The starting design was a nanobody modelled against lectin BRA-3 from the barnacle Amphibalanus amphitrite.

Target sequence: MTPSLRALLVTLSLAVSVSSESCPSGWVAFRDSCYYRSTYTIEWETANEICAAIQPAARQPSVHDLVTDAFIAETLLGGDRAWLGLSRVDGVWSWSDGSADDWHYWYCDQPGATGDACVITNYAGTGKWATYRCDDPHYFVCQVHAANVTATAV

Starting nanobody: EVQLVESGGGLVQAGDSLRLSCTASGRTDNISLTAWFRQAPGKEREFVSVIVWSDLSTDYADSVRGRFSISADSAKNTVYLQMNSLKPEDTAVYYCAVHLKRSGGLRRLTESNFHWGQGTQVTVSS

In silico complex, binder last:
Amino acid sequence: MTPSLRALLVTLSLAVSVSSESCPSGWVAFRDSCYYRSTYTIEWETANEICAAIQPAARQPSVHDLVTDAFIAETLLGGDRAWLGLSRVDGVWSWSDGSADDWHYWYCDQPGATGDACVITNYAGTGKWATYRCDDPHYFVCQVHAANVTATAV
Amino acid sequence: EVQLVESGGGLVQAGDSLRLSCTASGRTDNISLTAWFRQAPGKEREFVSVIVWSDLSTDYADSVRGRFSISADSAKNTVYLQMNSLKPEDTAVYYCAVHLKRSGGLRRLTESNFHWGQGTQVTVSS
């Protein structure tokens, strides 16, 4: 069996990840961040707030390149649909962590044309994005920069 | 306004069990989830467990998975945390918290919609 190009890209990126900071138990290190995936579904707003309740600097994730997209969609989520930190309010796109709106990976015919919306990844199992109603329940992901993890003594 | 009262804490020995309760009163009709957190002396607050009201799904921190279980009694507006096989490292103040759904959606993200109880002390002696 030949691994997919996305799986190969994620494997290579994991080999170059910096691991100088610890991630909380149950979180997965990738590049300079730690990621948590939920085992339950919830609305987008609640997901964003539970991330911050678990780790104060955590937010739903931002995605700015194909390698990070592949990590989240394939490695972390295993193809499950989940919220990203992207939302549209009054026609304005923003990431929960305040990072630049500089890269997208929309499924064909996406995003939806009008209205406030939230964004899932893995639409149709593809690692690509679609707009959904923000009050729909989906799995979610939290991201925190490894340097900003609140330490818990073990 | 929602108000939360935790109870059931105490002093126990390693290996013992305790059951914590979190009872909500006041405005409870928009609660989306109830979660338990704990804070040990000199440490930051950490997540323990959650129950989601819409489908009663649950999750746990890895440190407690298999030992703790969360459940709900909607008739009493009460969530329980059953804590089995307690260890000294479980010593902490345990807080329940609820998240309230916003009626205005994303336009009202100026404040956290988590509401916290006062906490109940759990002490596990070795």

With each chain numbered sequentially, the site centred on a target helix carrying Glu45, Thr46, Glu49, Ile50, Ala53 and Ile54. The nanobody covered it with CDR3, CDR1 and framework residues, while CDR2 lay against the neighbouring target loop around Tyr40. All structures and binding outcomes described here were computed, and none was tested by experiment.

## Mutant 1: S57Y/D59F

With S57Y/D59F in CDR2, predicted binding was much weaker than at the start. Binder Asp59 had hydrogen-bonded to target Tyr36 and Thr39, and Ser57 had grazed target Tyr40. The mutant could not be placed reliably. Lost hydrogen bonds or crowding by two new rings could have been responsible.

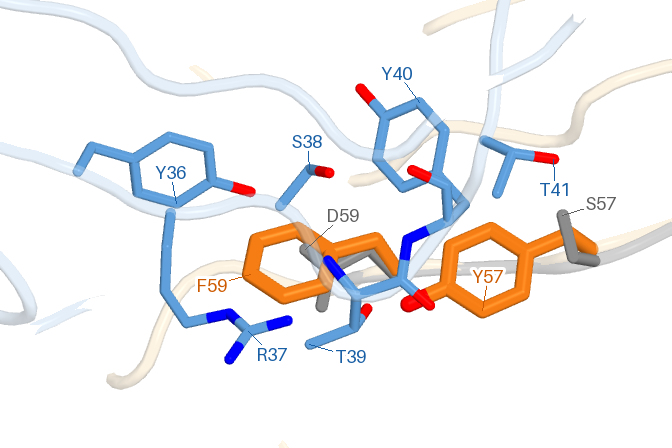
D59F and S57Y overlaid on the earlier pose, with old side chains gray, new ones orange and target residues, including Tyr36, Thr39 and Tyr40, blue. These views use one predicted model apiece and draw its polar contacts as dashes; the description keeps to bonds found in a majority of the models.

## Mutant 2: S32F/S112D

The S32F/S112D mutant was predicted to bind far more weakly, and its position was uncertain. The binder's serines, in CDR1 and CDR3, had lightly touched target Thr46 and Glu49, respectively. Phenylalanine may have been too bulky, or aspartate may have been repelled by the glutamate.

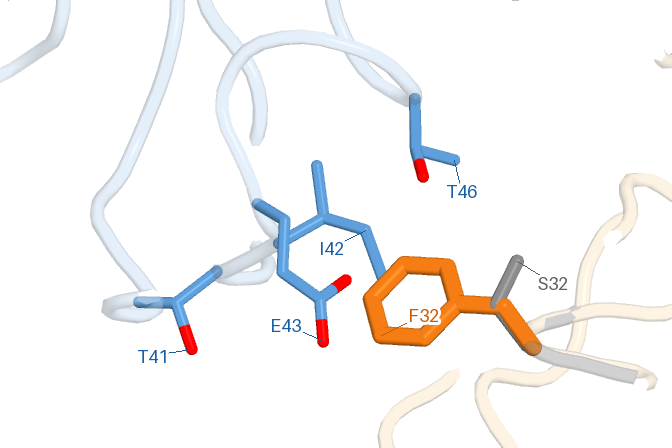
S32F overlaid on the earlier pose, near target Ile42, Glu43 and Thr46.

## Mutant 3: R102T

R102T in CDR3 was predicted to diminish binding. The arginine had packed against target Glu45 and formed salt bridges with both Glu45 and Glu49. No dependable pose emerged with threonine, which was presumably too short, and lacked the charge, to engage this acidic pair.

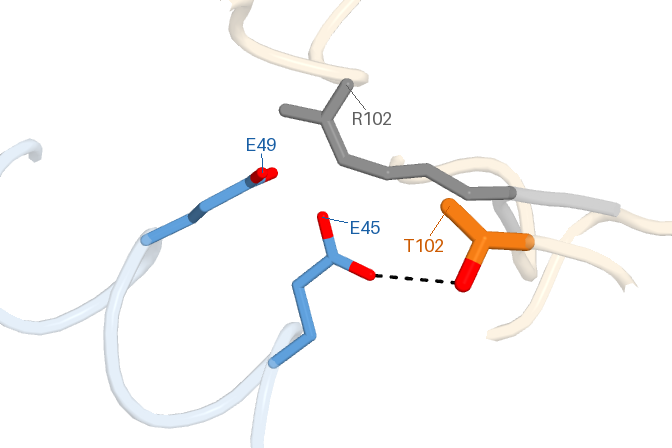
R102T beside target Glu45 and Glu49.

## Mutant 4: E111T

E111T in CDR3 left predicted binding essentially unchanged and was not kept. Both side chains only brushed target Glu49, suggesting a peripheral position. Elsewhere, binder Leu33 lost its packing against target Ile50 at no evident cost.

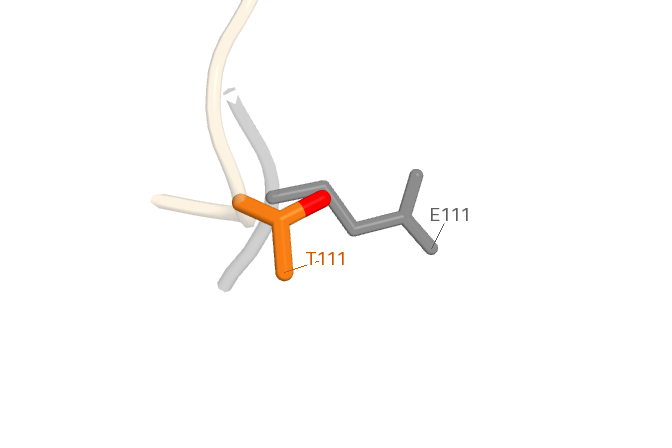
E111T, with no target residue near enough to be drawn.

## Mutant 5: S32T/V50K

Predicted binding was far weaker after S32T/V50K, and no reliable pose was found. Binder Val50 in CDR2 had rested against target Tyr40, where a long, charged lysine would probably fit poorly. The extra methyl group at binder position 32 may also have contributed.

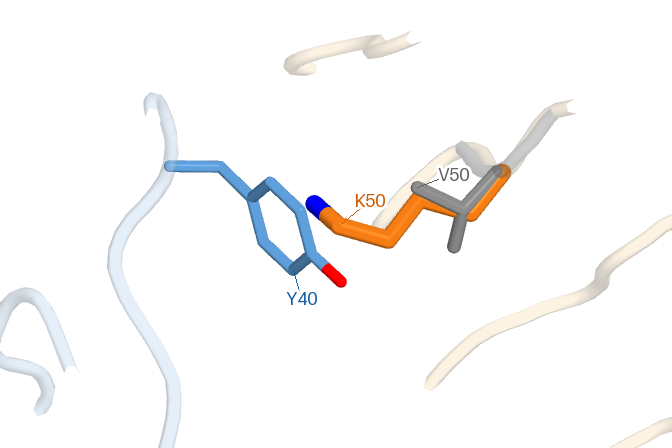
V50K superimposed on the earlier pose, beside target Tyr40.

## Mutant 6: L33V/D59E

L33V/D59E was predicted to bind more weakly, with no well-defined placement. Binder Leu33 in CDR1 had packed against target Thr46 and Ile50, which valine might struggle to reach. Glutamate preserved the charge of binder Asp59, but its length could have disturbed the hydrogen bonds. The two effects could not be separated.

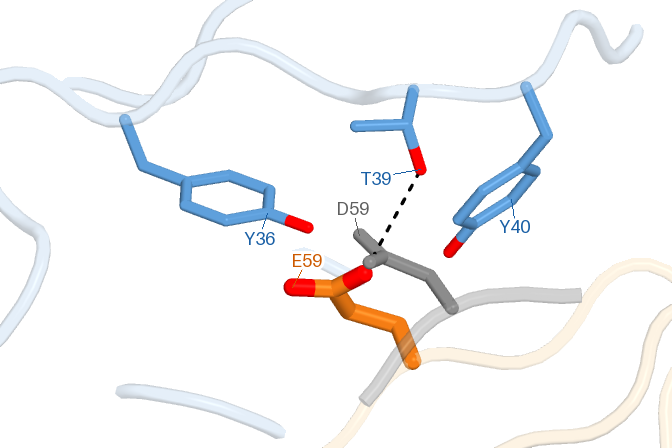
D59E with target Tyr36, Thr39 and Tyr40.

## Mutant 7: V50D

V50D weakened predicted binding and left the pose uncertain. Valine had offered target Tyr40 a nonpolar surface, whereas burying aspartate there would probably carry a desolvation cost. Together with the lysine mutant, this suggested that neither charge suited the position. The starting nanobody remained the best design so far.

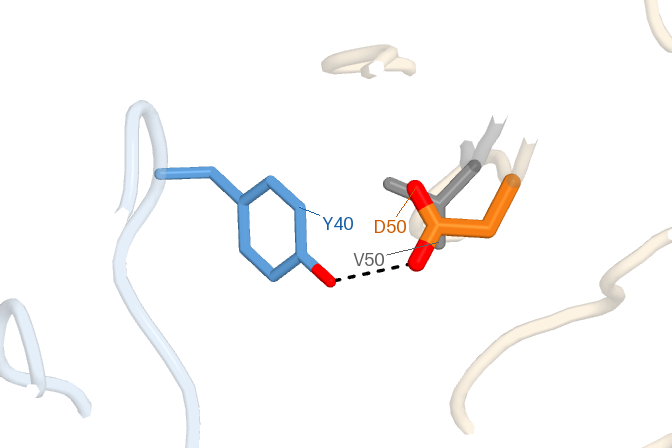
V50D next to target Tyr40.

## Mutant 8: L56G/E111R

L56G/E111R was predicted to bind more tightly and became the best design so far. Binder position 56 in CDR2 made no persistent target contact before or after, and position 111 lost its faint touch on target Glu49, so the contacts did not explain the gain. Reversing a negative charge near the acidic helix may have helped, although glycine's flexibility could also have mattered.

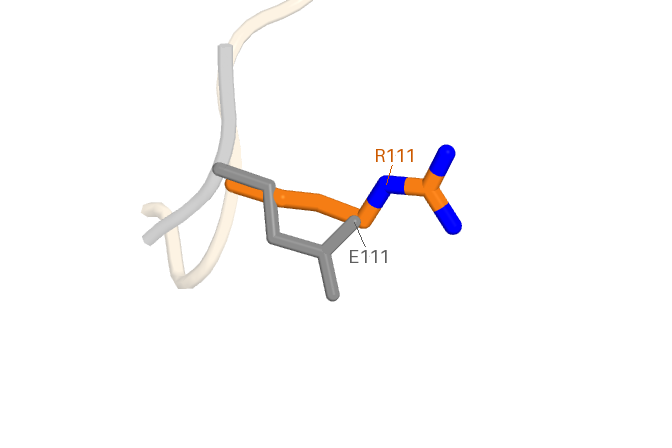
E111R, with no target residue within drawing distance.

## Mutant 9: L109A

Adding L109A in CDR3 was predicted to boost binding, and the change was carried forward with L56G/E111R. Leucine had packed against target Glu45, while alanine made no lasting contact. A large hydrophobic group may have been a poor neighbour for that carboxylate.

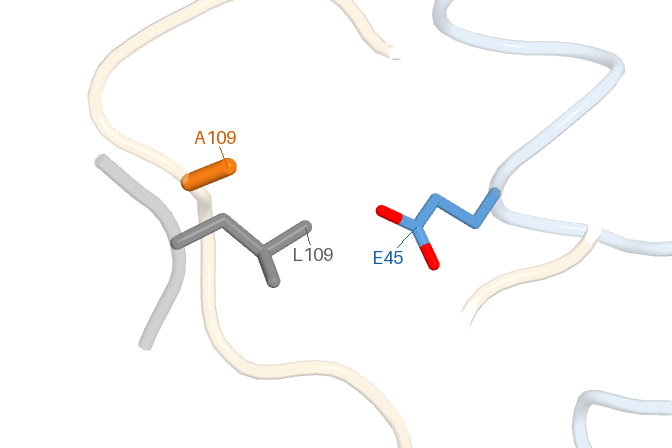
L109A beside target Glu45.

## Mutant 10: S32K/D59G

Against the best design so far, S32K/D59G had much weaker predicted binding. Binder Lys32 gained a salt bridge to target Glu43 and a hydrogen bond to Thr46. Glycine, however, lost the hydrogen bond to target Tyr36 and most contact with Tyr40. Binder Asp62, His99 and Lys101 also lost polar links to target Ser25, Thr46 and Glu43, respectively. These losses apparently outweighed the gains.

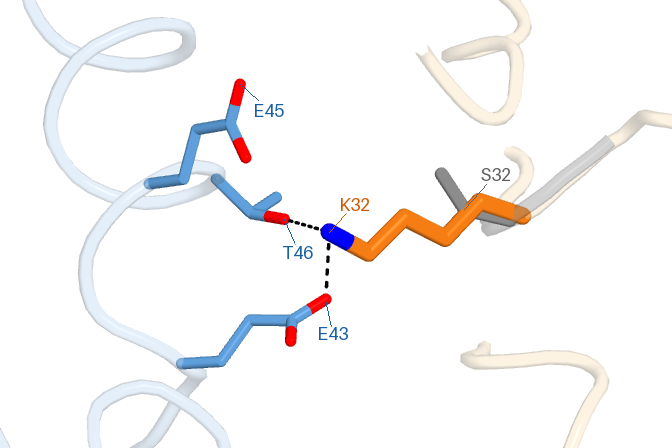
S32K near target Glu43, Glu45 and Thr46, with the old binder overlaid on the new pose.

## Mutant 11: R102A

R102A was predicted to diminish binding sharply. Alanine kept none of the arginine's contacts with target Glu45 and Glu49, and binder Asp62 lost its hydrogen bond to target Ser25. As with threonine, the likely cause was removal of a positive charge that reached both glutamates.

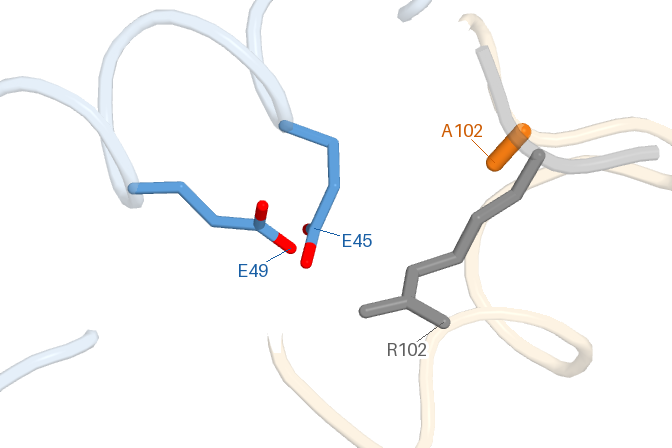
R102A with target Glu45 and Glu49.

## Mutant 12: S57F

The S57F mutant was predicted to bind much more weakly and could not be positioned with confidence. Serine's contact with target Tyr40 had been slight, yet there may have been little room for a ring. Tyrosine could have met the same difficulty in the first mutant.

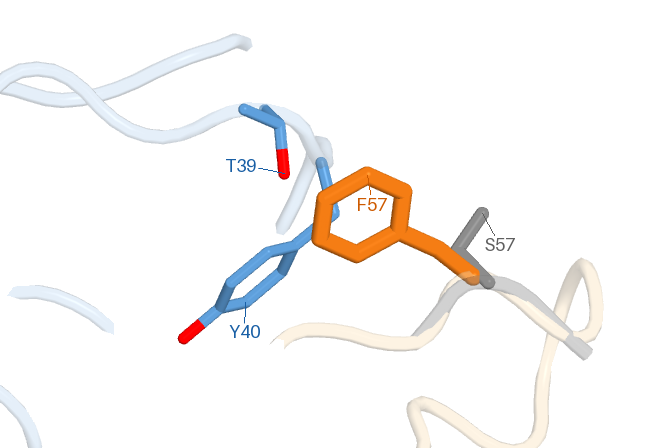
S57F overlaid on the earlier pose, near target Thr39 and Tyr40.

## Mutant 13: L33A

L33A made predicted binding far weaker. In the best design so far, the leucine packed against target Ile42 and Thr46, which alanine scarcely reached. Binder Glu46 also lost contact with target Thr152. New contacts from binder Ser32 and Arg108 to target Thr46 and Val89 apparently could not compensate for the missing packing.

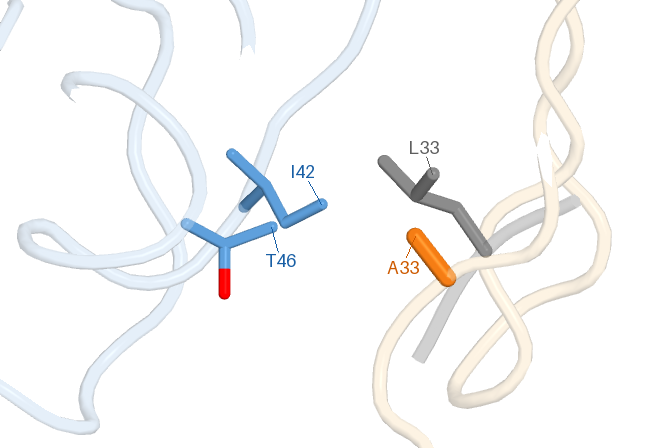
L33A facing target Ile42 and Thr46.

## Mutant 14: V52W

With V52W in CDR2, predicted binding was much weaker, and no trustworthy pose remained. Valine had nestled against target Tyr40 and Ile42. Tryptophan, although also hydrophobic, was probably too large for that space.

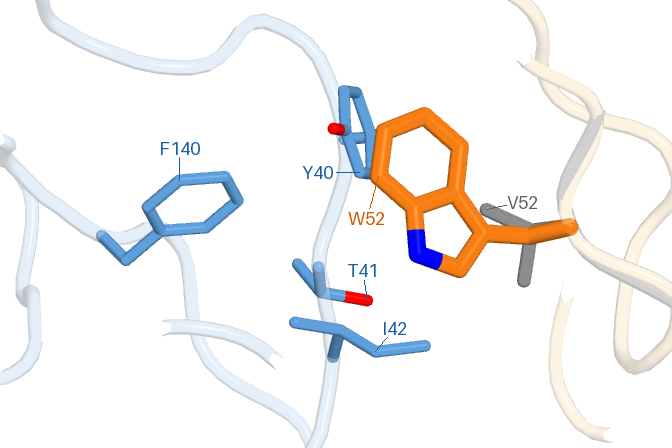
V52W superimposed on the earlier pose, near target Tyr40, Ile42 and Phe140.

## Mutant 15: S54R

S54R in CDR2 was predicted to strengthen binding and was kept. Serine had made no consistent target contact. Arginine hydrogen-bonded to target Thr41, including its backbone, and lay against Pro137, while binder Ser32 gained a hydrogen bond to target Thr46. The longer side chain seemingly extended the interface to partners beyond serine's reach.

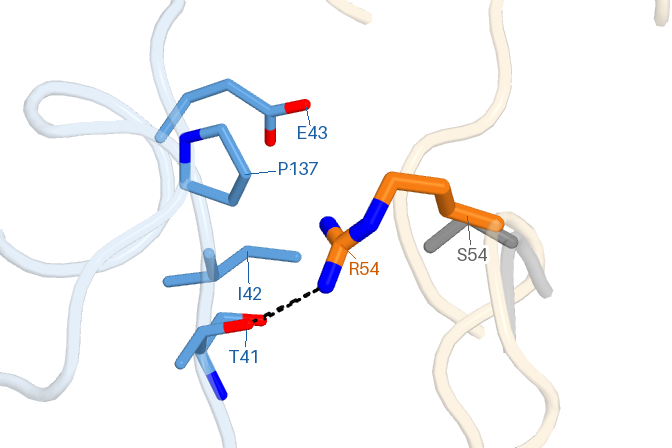
S54R among target Thr41, Ile42, Glu43 and Pro137.

## The resulting design and its lessons

The best design overall carried S54R/L56G/L109A/E111R. It had a confidently modelled interface and was predicted to bind far more tightly than the starting nanobody.

Final sequence: EVQLVESGGGLVQAGDSLRLSCTASGRTDNISLTAWFRQAPGKEREFVSVIVWRDGSTDYADSVRGRFSISADSAKNTVYLQMNSLKPEDTAVYYCAVHLKRSGGLRRATRSNFHWGQGTQVTVSS

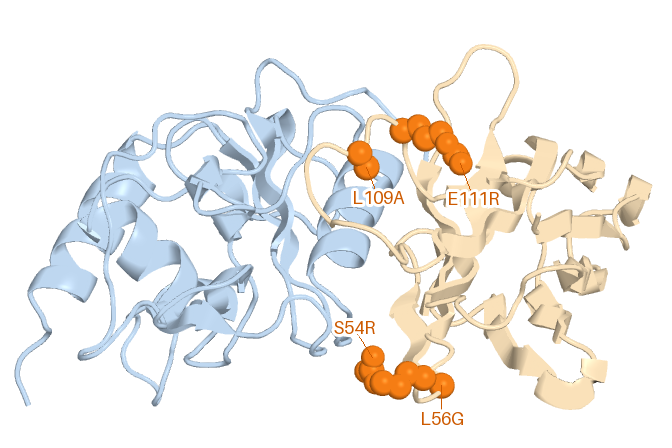
The final complex, with the target pale blue, the binder pale orange and side chains that differ from the start as orange spheres.

On the target's helix, the predictions favored a long, positive side chain at binder position 102 to meet target Glu45 and Glu49, and a leucine-sized hydrophobe at binder position 33 against target Thr46 and nearby Ile42. Binder His99, Asn113, Phe37, Phe47 and Phe114 added hydrogen bonds and aromatic packing along the helix, although none was varied.

Around target Tyr40, they favored compact nonpolar residues at binder positions 50 and 52, a small residue at 57 and an arginine at 54 reaching target Thr41. A hydrogen-bonding aspartate at binder position 59 also appeared preferable, but it was only ever changed alongside another residue. The predictions argued against aromatic bulk at binder positions 52 and 57, charge at 50, and shorter side chains at 33 and 102.